Client: The target is a ubiquitin-like protease family profile domain-containing protein from Panicum hallii, possibly a single domain of it: MEFSPKMVIAPVLIHWHWCMYVWDFGRNKIIVLDPMDMPLGEEYMATKHRHSVSIMRAAMQEAKQRYFPNTPANMETWGIEYLTVFEARQHYIRSVRHVLREIL

The starting binder is a nanobody, numbered sequentially along its chain: QVKLEESGGGLVQAGGSLRLSCAASGSTSNIANMGWFRQAPGKEREFVADIFWIGDQEYYADSVKGRFTIYRDNYKNTVYLQMNSLKPEDTAVYYCNAQDERRGRRYWGQGTQVTVSS

In silico complex, binder last:
Amino acid sequence: MEFSPKMVIAPVLIHWHWCMYVWDFGRNKIIVLDPMDMPLGEEYMATKHRHSVSIMRAAMQEAKQRYFPNTPANMETWGIEYLTVFEARQHYIRSVRHVLREIL
Amino acid sequence: QVKLEESGGGLVQAGGSLRLSCAASGSTSNIANMGWFRQAPGKEREFVADIFWIGDQEYYADSVKGRFTIYRDNYKNTVYLQMNSLKPEDTAVYYCNAQDERRGRRYWGQGTQVTVSS
């Protein structure tokens, strides 16, 4: 019997405003939701979140090994996506709707 | 409500240095970060550097890391970009920006031209 999470959601405080990191096990992606405007582009977002994502990636791999040992996931290989809140609502509306309301 | 004035642009030889300044005025009490983007002719605008007020965290594009330094004045909403070891590929219009701590509100300056000759 296999117990696999579909998504794990972690709130993260960056410069005193809340962001949300989503581990999408169906796509092997880490989704970064930063409610500050994203017209600045992917390089800015990657630079801003690089350190925090590195810490959270390692912590989630540890949590996966401890609580979901049978889930086949190596998060060191997962790519990162930076979505606006509106893009995230279109892709993850059932899974993160109430959390997006609290962040917004 | 926030106005940004850039200054310090100009013509400089490769290997030289230049310091850009950006002063914010108006309703500045809620500025969370200020920074610099640049745009060369025929290219998309690209990130250069940014500094956040809380924690004084600085961020740099990889192309300028080690050569450019962003910092702010302790008394006011003014940021500087010290640009050292300049290269011809640094030639661009440099735009200052400031972000209000409220989501989504960003202010942009008119830009200052930096030209690096060989």

Where does it sit?

Consultant: The target's site combines helical residues Leu40, Glu43, Tyr44, Thr47, Lys48 and Arg50, loop residues His15, Trp16, Pro35, Met36 and Asp37, and His17 on a strand. The nanobody's framework covers much of the helical part, CDR2 reaches target His15 and Trp16, and CDR3 meets target Met36 and Leu40. All structures and outcomes here are computed, not measured.

Client: The opening round mutates the binder's CDR2 with Tyr59His. What happens?

Consultant: It underperforms the starting design in silico. Tyr59 hydrogen-bonds to target His15 and lies against that residue, Thr47 and Lys48. With histidine, no reliable pose emerges, perhaps because the shorter side chain cannot span that surface.

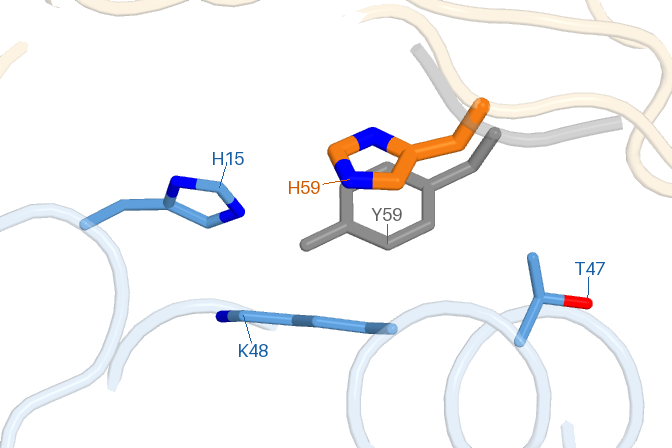
Tyr59His beside target His15, Thr47 and Lys48, with the old side chain gray, the new one orange and target residues blue. Each close-up shows one of several predicted models, with close polar atoms joined by dashes; the text goes by what most predictions agree on, which may be fewer bonds.

Client: What about Ile54Tyr, also in CDR2?

Consultant: Predicted binding is essentially unchanged. Either side chain rests on target Trp16, so the ring finds no new partner, while binder Trp108 loses touch with target Leu40. The starting design stays the running best.

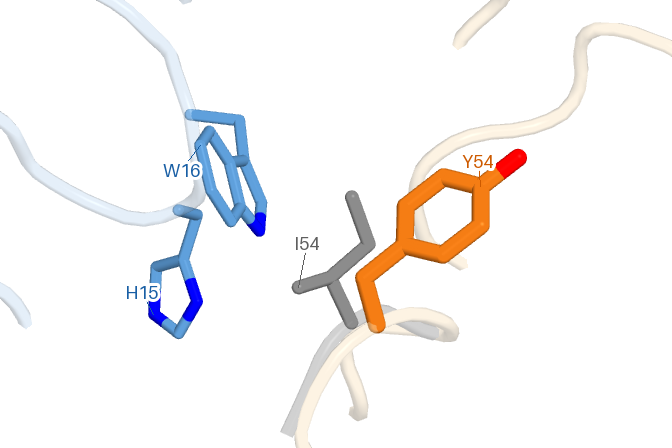
Ile54Tyr with target His15 and Trp16.

Client: And Gln99Phe in CDR3?

Consultant: It ranks about level and is not kept. Phenylalanine leans on target Met36, as glutamine does. Binder Glu101 picks up a hydrogen bond to target His17, without a clear net benefit.

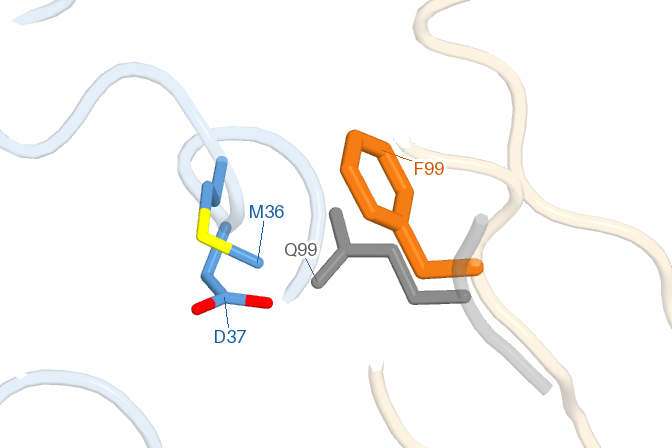
Gln99Phe with target Met36 and Asp37.

Client: How do Asp50Trp and Phe52Ala fare together in CDR2?

Consultant: Computed binding goes down. Asp50 hydrogen-bonds to target Tyr44, and Phe52 sits against target His15 and Lys48. The double mutant cannot be placed with confidence. Crowding at 50 or a cavity at 52 could be responsible, but this round cannot separate them.

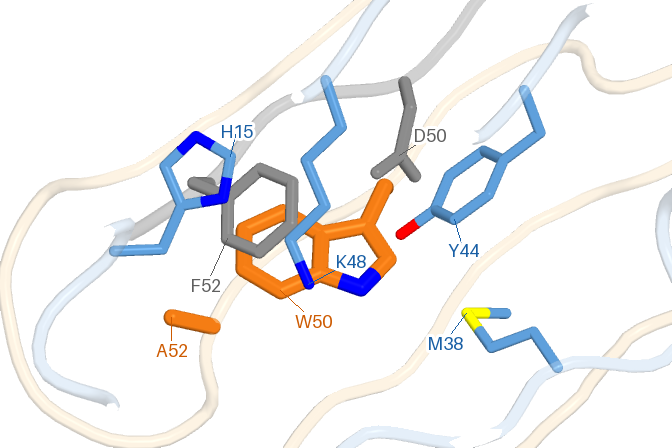
Asp50Trp and Phe52Ala with target His15, Met38, Tyr44 and Lys48.

Client: What does Phe52Ser do alone?

Consultant: It ranks below the starting design. The pose becomes uncertain, and I infer that small, polar serine cannot replace the broad face the ring offers to target His15 and Lys48.

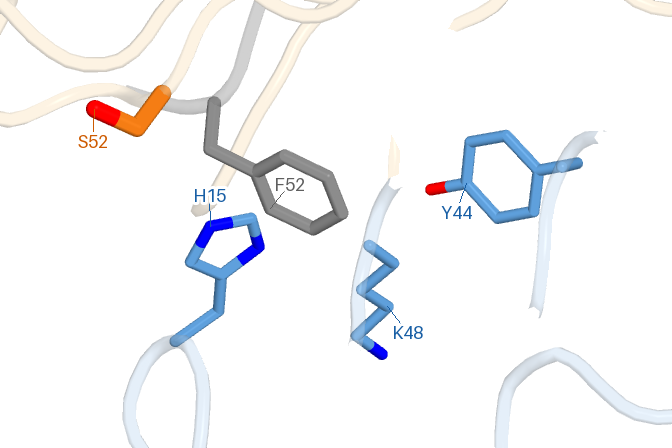
Phe52Ser with target His15, Tyr44 and Lys48.

Client: And Asn33His in CDR1?

Consultant: That is a predicted gain, and it becomes the running best. Asparagine only grazes target Tyr44, whereas histidine nestles against target Asp37 and hydrogen-bonds to it. An imidazole NH is a natural partner for a carboxylate. Binder Arg106 also gains a hydrogen bond to the backbone of target Met36 and contact with Pro39, so the benefit may extend beyond the mutated residue.

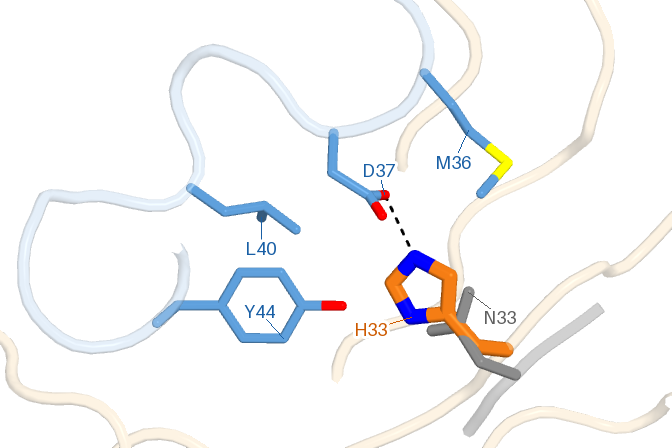
Asn33His with target Met36, Asp37, Leu40 and Tyr44.

Client: With His33 in place, how does Tyr59Trp do?

Consultant: Predicted binding is sharply reduced. Tyrosine's contacts with target His15, Thr47 and Lys48 give way to an unreliable pose. Tryptophan can donate a hydrogen bond too, but it is wider and holds its donor elsewhere, which may spoil the fit.

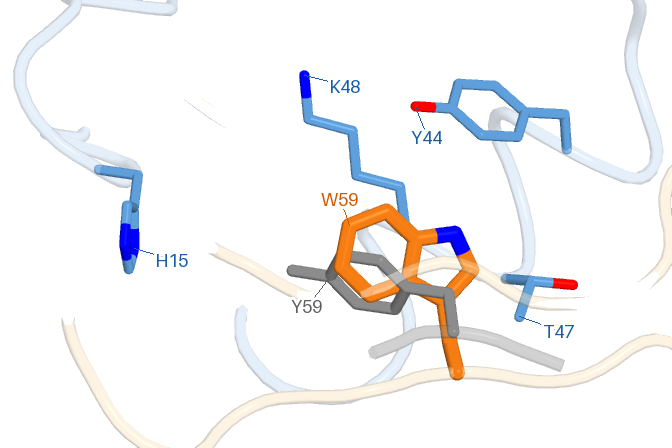
Tyr59Trp with target His15, Tyr44, Thr47 and Lys48.

Client: And Tyr59Phe?

Consultant: It ranks far below the running best. Only the hydroxyl is removed, yet no dependable pose remains, which points to the hydrogen bond with target His15. Taken with histidine and tryptophan, this suggests the position needs both tyrosine's shape and its polar tip.

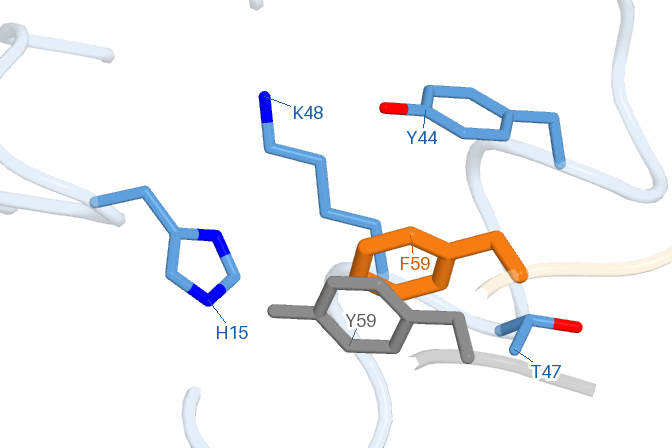
Tyr59Phe with target His15, Tyr44, Thr47 and Lys48.

Client: What comes of His33Val?

Consultant: A large predicted loss. Valine cannot make histidine's hydrogen bond to target Asp37, and the complex is no longer modelled with confidence. Asparagine holds a pose without that bond, so a branched, nonpolar side chain may itself be unwelcome here.

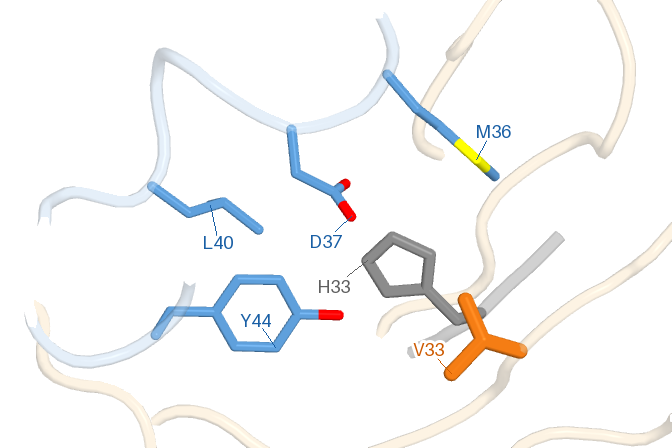
His33Val with target Met36, Asp37, Leu40 and Tyr44.

Client: How does Gly104Tyr in CDR3 compare?

Consultant: It outperforms the running best in silico and is carried forward with His33. Glycine has no lasting contact, while tyrosine lies across target Pro35 and Met36, nonpolar side chains that plausibly suit an aromatic ring. Elsewhere, binder Glu101 gains a hydrogen bond to target His17, and binder Arg106 loses its bond to the target's Met36 backbone.

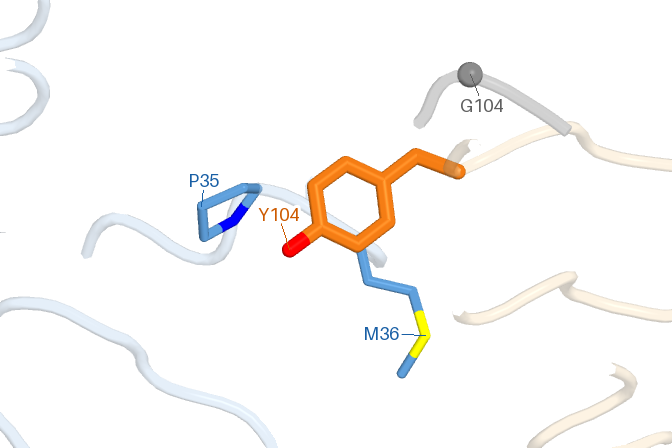
Gly104Tyr with target Pro35 and Met36, the old binder laid onto the new pose.

Client: This round combines Ile54Asp with Gln99Met. What is the result?

Consultant: Computed binding goes up, and both join the running best. By now Ile54 has drifted out of steady contact, whereas aspartate touches and hydrogen-bonds to target His15 and Trp16. Gln99 at this stage bonds to target Asp37 and the Met36 backbone and touches Leu40; methionine trades all that for nonpolar contact with Met36.

Binder Arg106 now bonds to that backbone and forms a salt bridge with Asp37, though it leaves target Pro39. Target Met36 also gains contact with binder Phe52 and loses binder Ala32. Neither mutation can be credited alone.

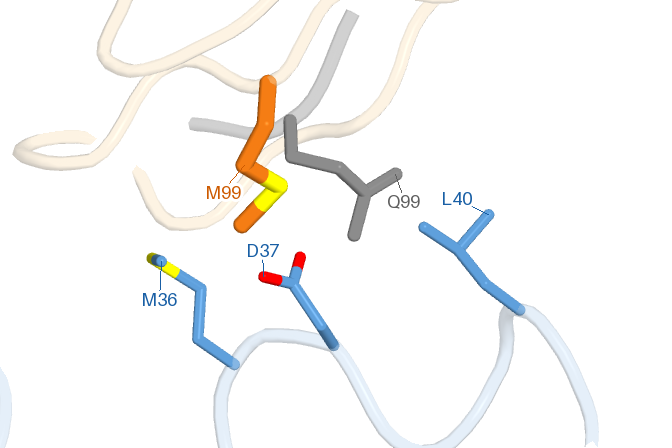
Gln99Met with target Met36, Asp37 and Leu40.

Client: What about Phe52Leu on that design?

Consultant: It underperforms badly in silico. Phe52 now touches target His15, Met36 and Lys48, and with leucine no convincing pose is found. Hydrophobicity alone seems insufficient; the flat ring probably matters.

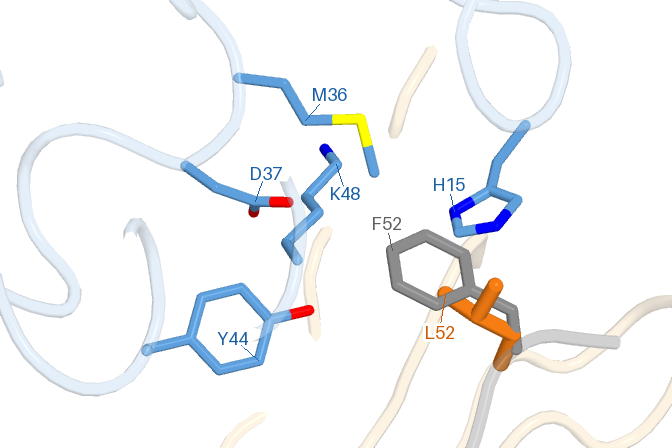
Phe52Leu with target His15, Met36, Asp37, Tyr44 and Lys48.

Client: And Arg106His in CDR3?

Consultant: Computed binding holds roughly steady, so Arg106 stays. Histidine keeps the bond to the target's Met36 backbone and the contact with Leu40. It replaces the salt bridge to target Asp37 with a hydrogen bond and packing, and reaches Pro39. A full positive charge appears dispensable here.

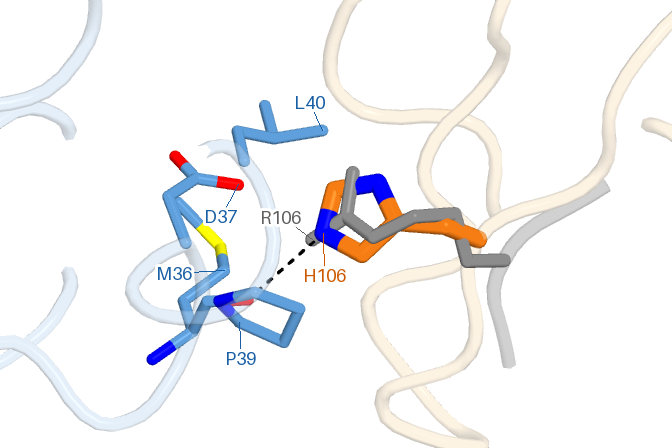
Arg106His with target Met36, Asp37, Pro39 and Leu40.

Client: How does Phe52Tyr fare?

Consultant: It ranks about the same, and Phe52 is retained. The ring still meets target His15, Met36 and Lys48, and tyrosine adds hydrogen bonds to Asp37 and Lys48. Binder Asp54 no longer rests on target Trp16, which may offset them, as may the cost of stripping water from polar groups.

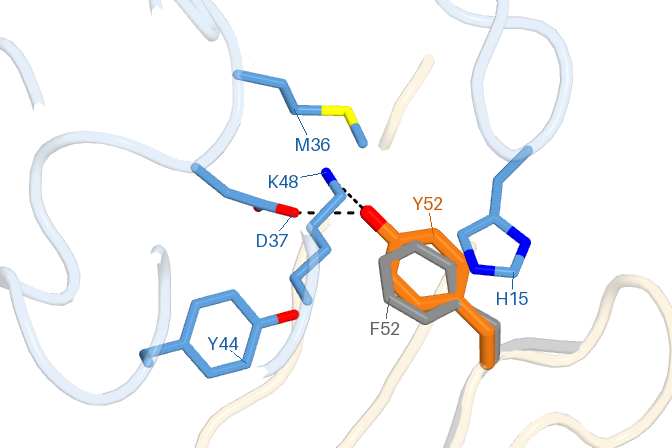
Phe52Tyr with target His15, Met36, Asp37, Tyr44 and Lys48.

Client: And Phe52Thr?

Consultant: Computed binding drops steeply. Without the ring against target His15, Met36 and Lys48, the pose is again uncertain. Serine, leucine and threonine all fall short while tyrosine is tolerated, suggesting a need for an aromatic side chain.

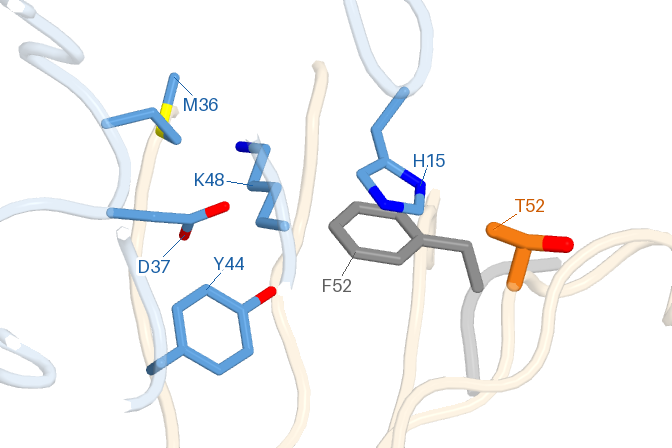
Phe52Thr with target His15, Met36, Asp37, Tyr44 and Lys48.

Client: What happens with Asp54Tyr plus Glu101Thr?

Consultant: The pair ranks lower and is not kept. Tyr54 makes no consistent contact, giving up aspartate's hydrogen bonds to target His15 and Trp16. In CDR3, Thr101 touches target His17 and Met36 but lacks glutamate's bond to His17, and binder Tyr104 slips off Met36. The lost hydrogen bonds are a plausible cause, though either mutation could be responsible.

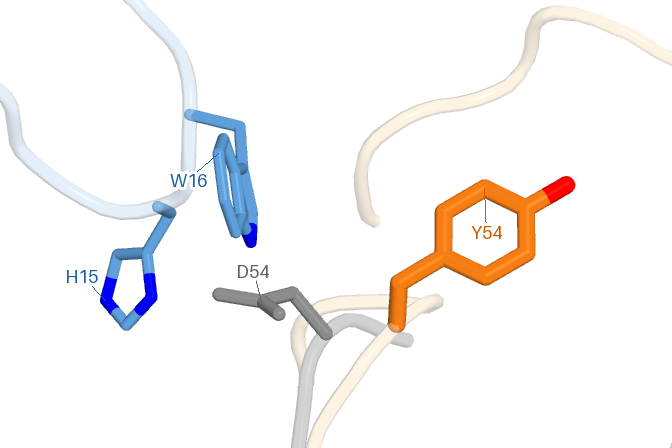
Asp54Tyr with target His15 and Trp16.

Client: Which design is best overall?

Consultant: The one carrying Asn33His, Ile54Asp, Gln99Met and Gly104Tyr. It ranks far above the start, with a confidently predicted interface: QVKLEESGGGLVQAGGSLRLSCAASGSTSNIAHMGWFRQAPGKEREFVADIFWDGDQEYYADSVKGRFTIYRDNYKNTVYLQMNSLKPEDTAVYYCNAMDERRYRRYWGQGTQVTVSS

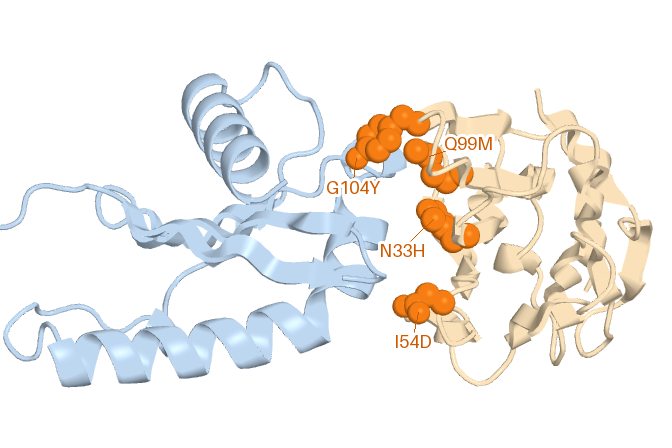
The final complex, with the target pale blue, the binder pale orange and side chains that differ from the start as orange spheres.

Client: So what does this target want from a binder?

Consultant: The predictions favor tyrosine at binder position 59, bonding to target His15, and phenylalanine or tyrosine at 52, against target His15, Met36 and Lys48. Target Asp37 suits hydrogen-bond donors: histidine at binder 33, and arginine or histidine at 106. Target Met36 suits nonpolar cover from binder Tyr104 and perhaps Met99.

Binder Asp54 by target His15 and Trp16, Glu101 by His17 and Asp50 by Tyr44 supply modelled hydrogen bonds, though their individual worth is not isolated. Framework Phe37, Phe47 and Trp108, never mutated, cover the target's helical surface.

The predictions argue against replacing binder Tyr59, even with another aromatic, against nonaromatic residues at 52, and against valine at 33.